The target was an NAD(P)H-dependent oxidoreductase from Acidimicrobiia bacterium.

Target sequence: MKILGISGSLRSDSFNTAALRVAADVAPDGVTVEVHPLNDIPLYNFDVEEEVGFPEPVAVLRQAMADADGLLIASPEYNYSMTGALKNAIDWASRGGSDSPLKFIPTAMLGVGGRFGTLRAQLHLREVMLHAQARVVDDIQVYIPRSDAEFDDDRKVTSERYVHQIERLVAALAELINHG

Starting minibinder sequence: SNELSSPRAKELLAEARRVAQNLSPEARNHVLAVLNAAEFEGSSPEAQREIRETFQLVMRYMALKAGVLGDDSNLGYLEELKTLIDQILDAENS

This is the structural model for those sequences.
Amino acid sequence: MKILGISGSLRSDSFNTAALRVAADVAPDGVTVEVHPLNDIPLYNFDVEEEVGFPEPVAVLRQAMADADGLLIASPEYNYSMTGALKNAIDWASRGGSDSPLKFIPTAMLGVGGRFGTLRAQLHLREVMLHAQARVVDDIQVYIPRSDAEFDDDRKVTSERYVHQIERLVAALAELINHG
Amino acid sequence: SNELSSPRAKELLAEARRVAQNLSPEARNHVLAVLNAAEFEGSSPEAQREIRETFQLVMRYMALKAGVLGDDSNLGYLEELKTLIDQILDAENS
Repeated sequence: MKILGISGSLRSDSFNTAALRVAADVAPDGVTVEVHPLNDIPLYNFDVEEEVGFPEPVAVLRQAMADADGLLIASPEYNYSMTGALKNAIDWASRGGSDSPLKFIPTAMLGVGGRFGTLRAQLHLREVMLHAQARVVDDIQVYIPRSDAEFDDDRKVTSERYVHQIERLVAALAELINHG
Repeated sequence: SNELSSPRAKELLAEARRVAQNLSPEARNHVLAVLNAAEFEGSSPEAQREIRETFQLVMRYMALKAGVLGDDSNLGYLEELKTLIDQILDAENS
């Protein structure tokens, strides 16, 4: 079972990218979490799509989503919302109507940061994914306020409560993948 | 310390947590995240504004989802919780 990890942060030392590595560490046997960076995804432009279809980095991302059994999205929060880079990647992945790899894909999300552990960004992301018809894990949410958690030198959360929440989120995503 | 301090506000918070138990698991978890912020930062004026705004976002999303799924069972409890959150913060400021 392959879960594709998407971080909304482009920087390599992000707490949200590190949270995906924690998810990989605590994944059940037979479940892998592989991170796909967004650094090379160009800004969505309808003229580009109309002329050439999907630029190579976009086509690779869309194929990685199509080949995965599910998505795990770690969303930072800026201005009450997800990052521009994350939304841009979703815009490209949403194209193609019924051919969109987002349609019916099992999805879970988490976030590290701010007073609300990226809750507001995740609410916006849930609305976006609802429209995209992704199958979002709804019975477990992971909101990690930075001030409420401990982290190692690699920015991975070490607080037992949050590590356990991430473990449960990945297990719930794996269950959604298997049952539906 | 920015923790909620008024005894009346704390009583109202306990009631809000109890009302939240009637929500679906998803709605409950969104609400509990807001109530936790109220507990630990509810005396801060900046946090109070963000708590009110964030709960409006929770209500907005849950109303949208209720319309898509045809299941509005959370909405009455969310309206009650909005009233309780306003009362918690008003009590803290009184």

All structures were modelled, and the effect of each replacement on binding was assessed by computation rather than measured.

The first design carried Tyr61Phe, in helix 3 of the binder, and was predicted to leave binding essentially unchanged. Like the tyrosine, Phe61 lay against Leu123, Arg126 and Glu127 on a target helix, which suggested that the ring mattered more than its hydroxyl group. The starting sequence remained the best design so far.

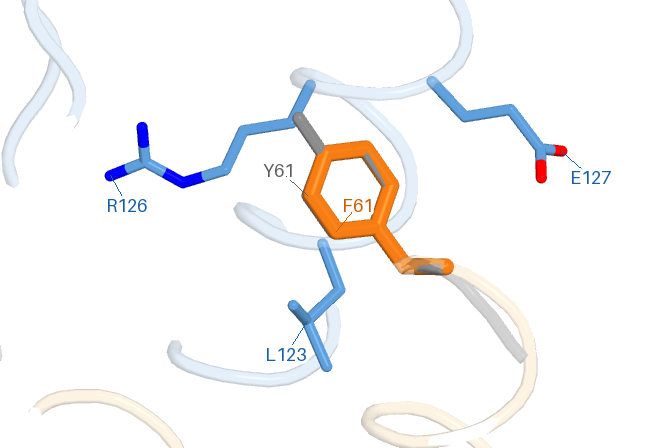
Tyr61Phe is shown with target Leu123, Arg126 and Glu127, with the old side chain in gray, the new one in orange and the target's residues in blue. Dashes in these pictures mark polar contacts in a single prediction; some don't hold up in repeat predictions, and the text doesn't count them.

Glu50Lys, also in helix 3, was predicted to impair binding. Glu50 had formed salt bridges with target Arg115 and Arg120 and rested against Phe116, whereas the lysine only grazed Tyr80, Phe116 and Arg120. Binder Ala47 and Ile51 also lost contact with target Arg115 and Phe116, respectively. A positive charge probably suited this arginine-rich patch poorly, and Glu50 was kept.

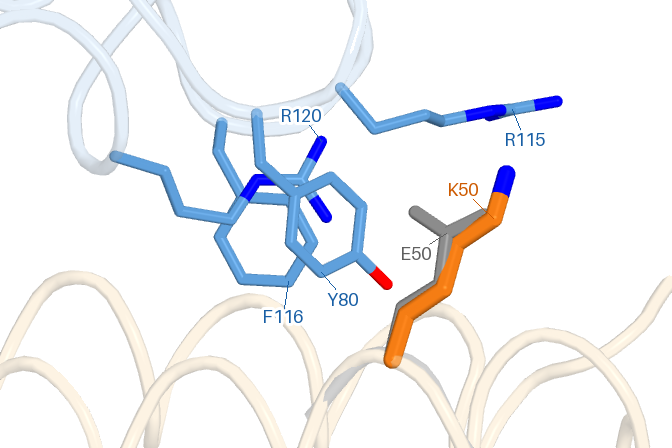
Glu50Lys is shown with target Tyr80, Arg115, Phe116 and Arg120.

The Tyr61Glu design scored far below the best design so far. Of the tyrosine's partners on the target, the glutamate still lay against Leu123, but it no longer covered Arg126 and brought a negative charge close to Glu127. Binder His30 also shifted its contact from target Arg126 to Leu119. Loss of the ring and charge repulsion may both have contributed, and the replacement was discarded.

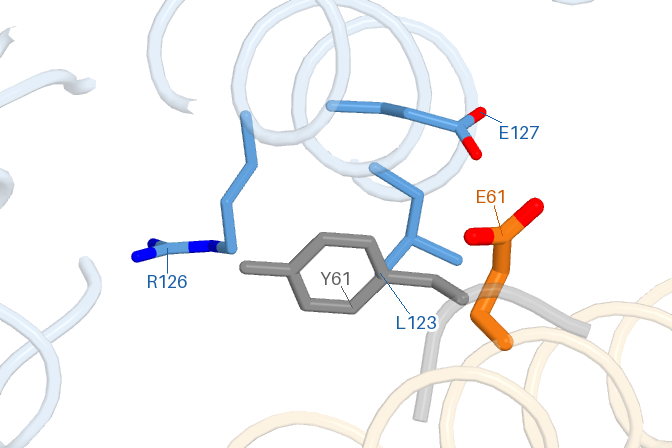
Tyr61Glu is shown with target Leu123, Arg126 and Glu127.

Val68Ile, further along helix 3, made no appreciable difference to predicted binding. Both side chains touched target Leu130, although binder Leu64 lost its contact with that residue in the new model. The site appeared to accept either branched hydrophobic residue, and the valine stayed.

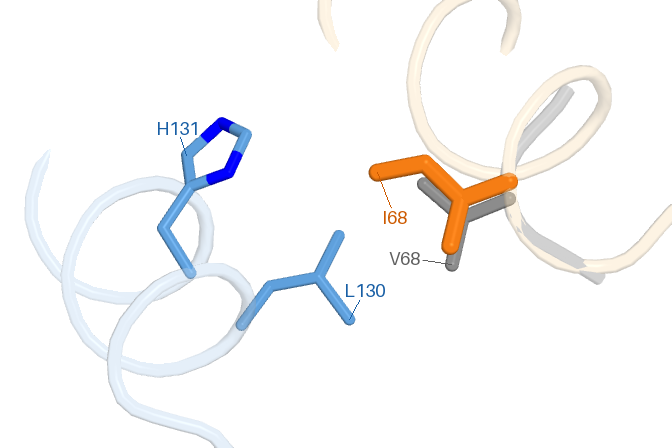
Val68Ile is shown with target Leu130 and His131.

With Ala37Leu, in helix 2, the design scored level with the best design so far. The leucine met target Phe116, as the alanine had, and gained no new partner. Binder Glu46 acquired a salt bridge to target Arg115, while binder Glu41 no longer lay against that arginine and Leu64 parted from target Leu130. The added bulk brought no evident net benefit and was not carried forward.

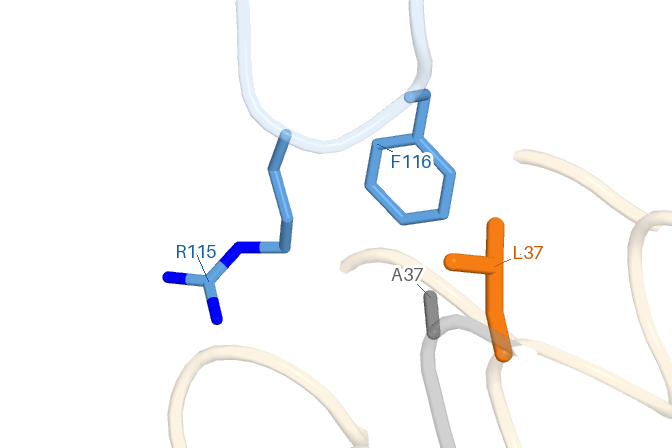
Ala37Leu is shown with target Arg115 and Phe116.

Lys65Tyr, in helix 3, was predicted to impair binding severely. Lys65 had formed a salt bridge with Asp138 in a target loop, but the neutral tyrosine only brushed Asp138 and Arg126. Neighboring contacts rearranged, including a new salt bridge from binder Glu26 to target Arg126. This apparently did not compensate for the lost charge pair, and the lysine was retained.

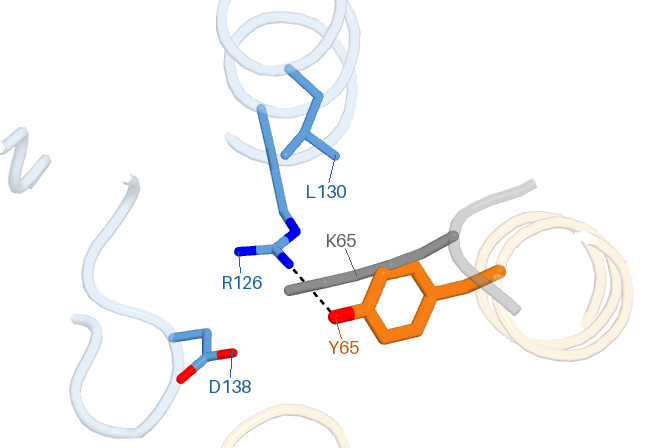
Lys65Tyr is shown with target Arg126, Leu130 and Asp138.

The design with Tyr61Leu scored below the best design so far. The leucine maintained contact with target Arg126 and Glu127 but not with Leu123, which binder Val58 now touched instead. Binder Glu53, Thr54 and Val68 also lost packing contacts. Hydrophobic character alone therefore seemed insufficient at position 61, where a broad ring could span the patch, and Tyr61 stayed.

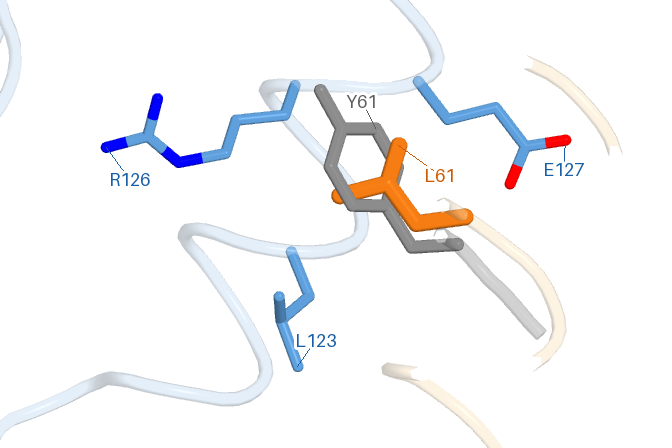
Tyr61Leu is shown with target Leu123, Arg126 and Glu127.

Predicted binding was about the same after Ala47Gly, in helix 3. The alanine had rested against target Arg115, which the glycine hardly reached, and binder Leu64 lost contact with target Leu130. The alanine's methyl group seemed to contribute little, but removing it offered no advantage, so the replacement was not adopted.

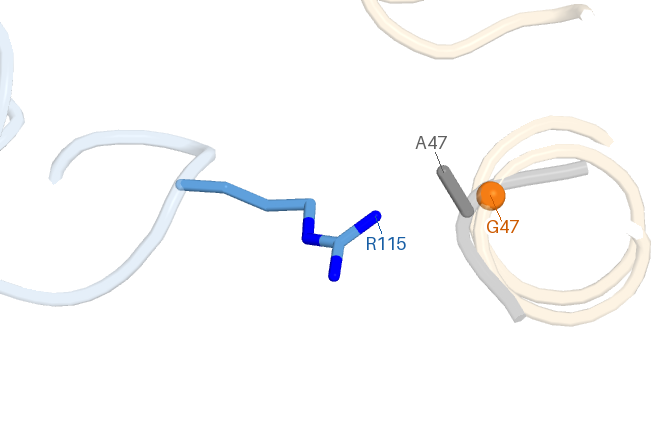
Ala47Gly is shown with target Arg115.

Tyr61Gln produced a design that scored far below the best design so far. The glutamine touched only Leu123 on the target, giving up Arg126 and Glu127, and the salt bridge from binder Arg60 to target Glu127 disappeared. Because glutamine is neutral, repulsion was evidently not required for a large loss here. The series suggested that an aromatic ring fitted best, an aliphatic chain less well and a flexible polar chain worst. The tyrosine was again retained.

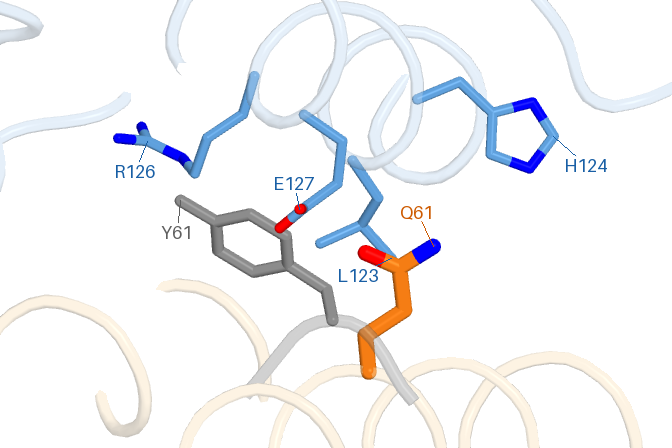
Tyr61Gln is shown with target Leu123, His124, Arg126 and Glu127.

Glu26Asp, in helix 2, was predicted to impair binding. Both acidic residues sat against target Asp138 despite sharing its charge, and the only contact lost was between binder Ile51 and target Phe116, elsewhere in the interface. The contacts did not clearly explain the result. Glu26 was kept.

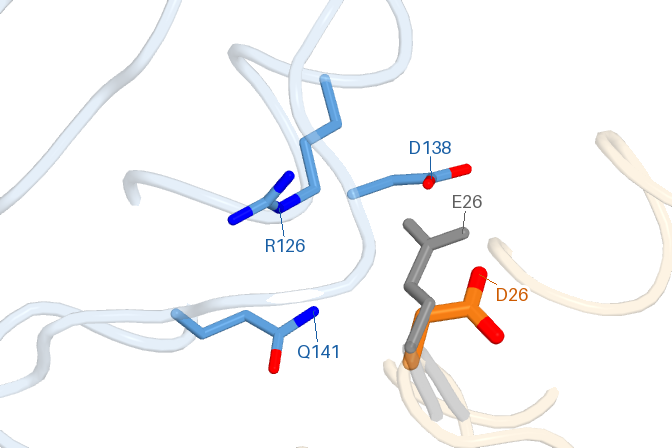
Glu26Asp is shown with target Arg126, Asp138 and Gln141.

The Glu41Asn design, also altered in helix 2, scored on a par with the best design so far. The asparagine stayed against target Arg115 and formed a hydrogen bond in place of the glutamate's salt bridge, while binder Glu50 lost its salt bridge to target Arg120. A neutral polar partner for Arg115 appeared adequate at this position, but it was not carried forward.

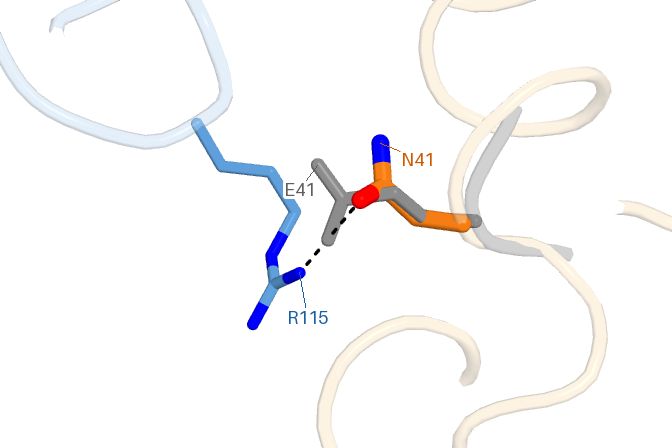
Glu41Asn is shown with target Arg115.

Reversing a charge with Glu26Lys was predicted to impair binding. The lysine removed the like-charge pairing with target Asp138, stayed in contact with it and added a hydrogen bond to target Gln141 involving the backbone. However, no salt bridge formed, and binder Thr54 lost contact with target Leu119. As with aspartate, the contacts gave no clear reason for the decline, and the glutamate remained.

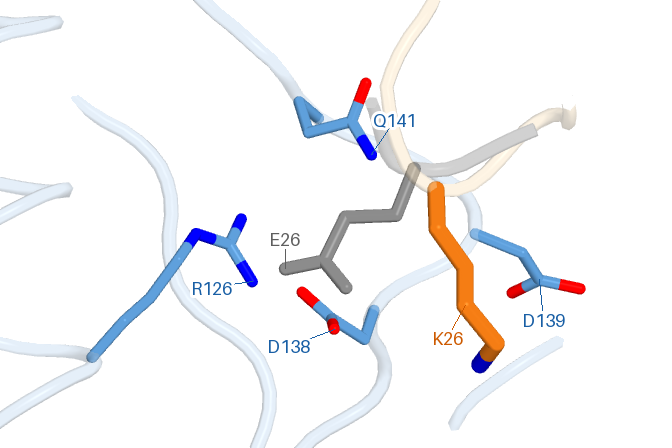
Glu26Lys is shown with target Arg126, Asp138, Asp139 and Gln141.

With Lys65His, the design scored below the best design so far. The histidine made no persistent contact with the target, so the salt bridge to Asp138 was lost, and binder Glu26 again paired with target Arg126. Together with the tyrosine result, this suggested that position 65 needed a long, positively charged side chain to engage Asp138. The replacement was discarded.

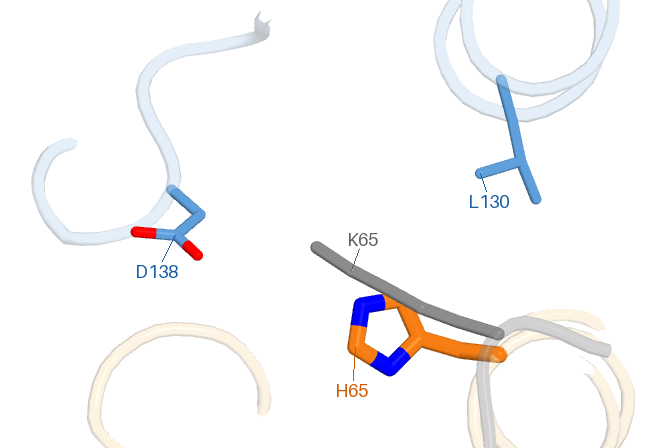
Lys65His is shown with target Leu130 and Asp138.

Leu57Glu, in helix 3, was predicted to improve binding. The leucine had lain against target Arg120, whereas the glutamate only lightly touched Arg120, Leu123 and His124. Its neighbors on the binder exchanged partners: Glu53 left target Tyr80 and formed a salt bridge with Arg120, while Glu50 gave up Arg120 and hydrogen-bonded to Tyr80. The gain may have come from this rearrangement or from additional negative charge near the arginine, since Glu57 formed no salt bridge itself. This became the best design so far.

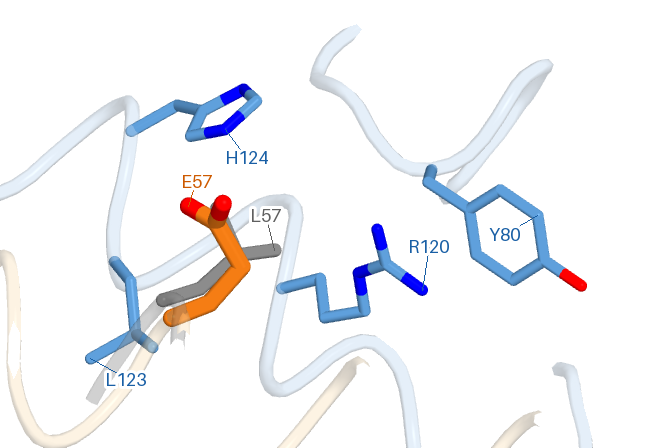
Leu57Glu is shown with target Tyr80, Arg120, Leu123 and His124.

Ala37Val, added to the Leu57Glu design, scored above it. The alanine had touched only Phe116 on the target, while the valine lay against both Arg115 and Phe116, although binder Arg60 lost its salt bridge to target Glu127. A compact, branched side chain may have fitted this loop better than alanine or leucine, which had not added the Arg115 contact, though leucine had been tested without Glu57. The valine was retained.

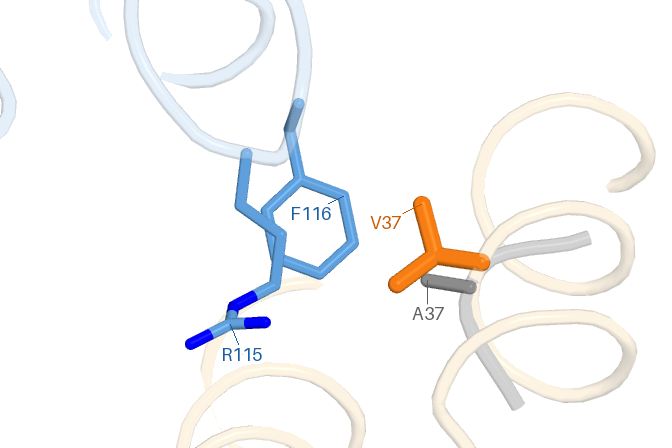
Ala37Val is shown with target Arg115 and Phe116.

The best design overall combined Leu57Glu and Ala37Val. It scored far above the starting design, and its interface was predicted with confidence.

Final minibinder sequence: SNELSSPRAKELLAEARRVAQNLSPEARNHVLAVLNVAEFEGSSPEAQREIRETFQEVMRYMALKAGVLGDDSNLGYLEELKTLIDQILDAENS

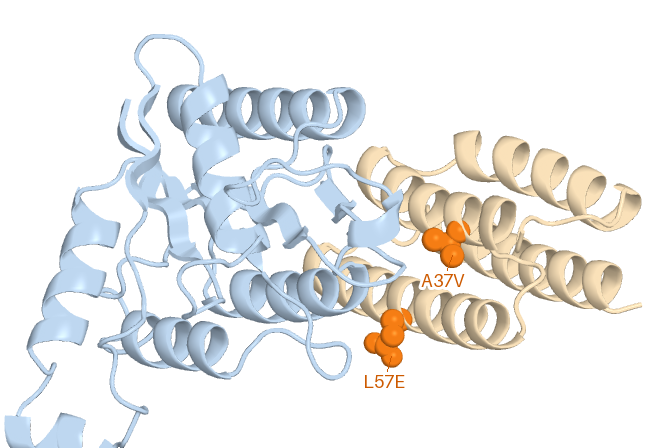
The whole final complex is shown with the target in pale blue, the binder in pale orange and the side chains that differ from the start as orange spheres.

Taken together, the predictions favored a binder that covered the target's exposed hydrophobic surface and complemented the charges around it. They called for an aromatic ring at binder position 61, across target Leu123, Arg126 and Glu127, and for lysine at 65 opposite target Asp138. Near target Arg115 and Arg120 they favored acidic residues, with glutamate preferred to lysine at binder position 50 and to leucine at 57. Valine at 37 suited the target's Arg115 and Phe116. Binder Asn29 and His30 also hydrogen-bonded to the target segment from Asp139 to Tyr143, and binder Ile51 and Thr54 lay against target Phe116, but these positions were not varied.

Binder positions 41, 47 and 68 tolerated the modest changes tried. The predictions argued against a non-aromatic residue at 61, especially a polar one, against a positive charge at 50, and against exchanging Lys65 for a ring. They also favored glutamate over aspartate or lysine at 26, showing that removing an apparent charge conflict did not necessarily improve predicted binding.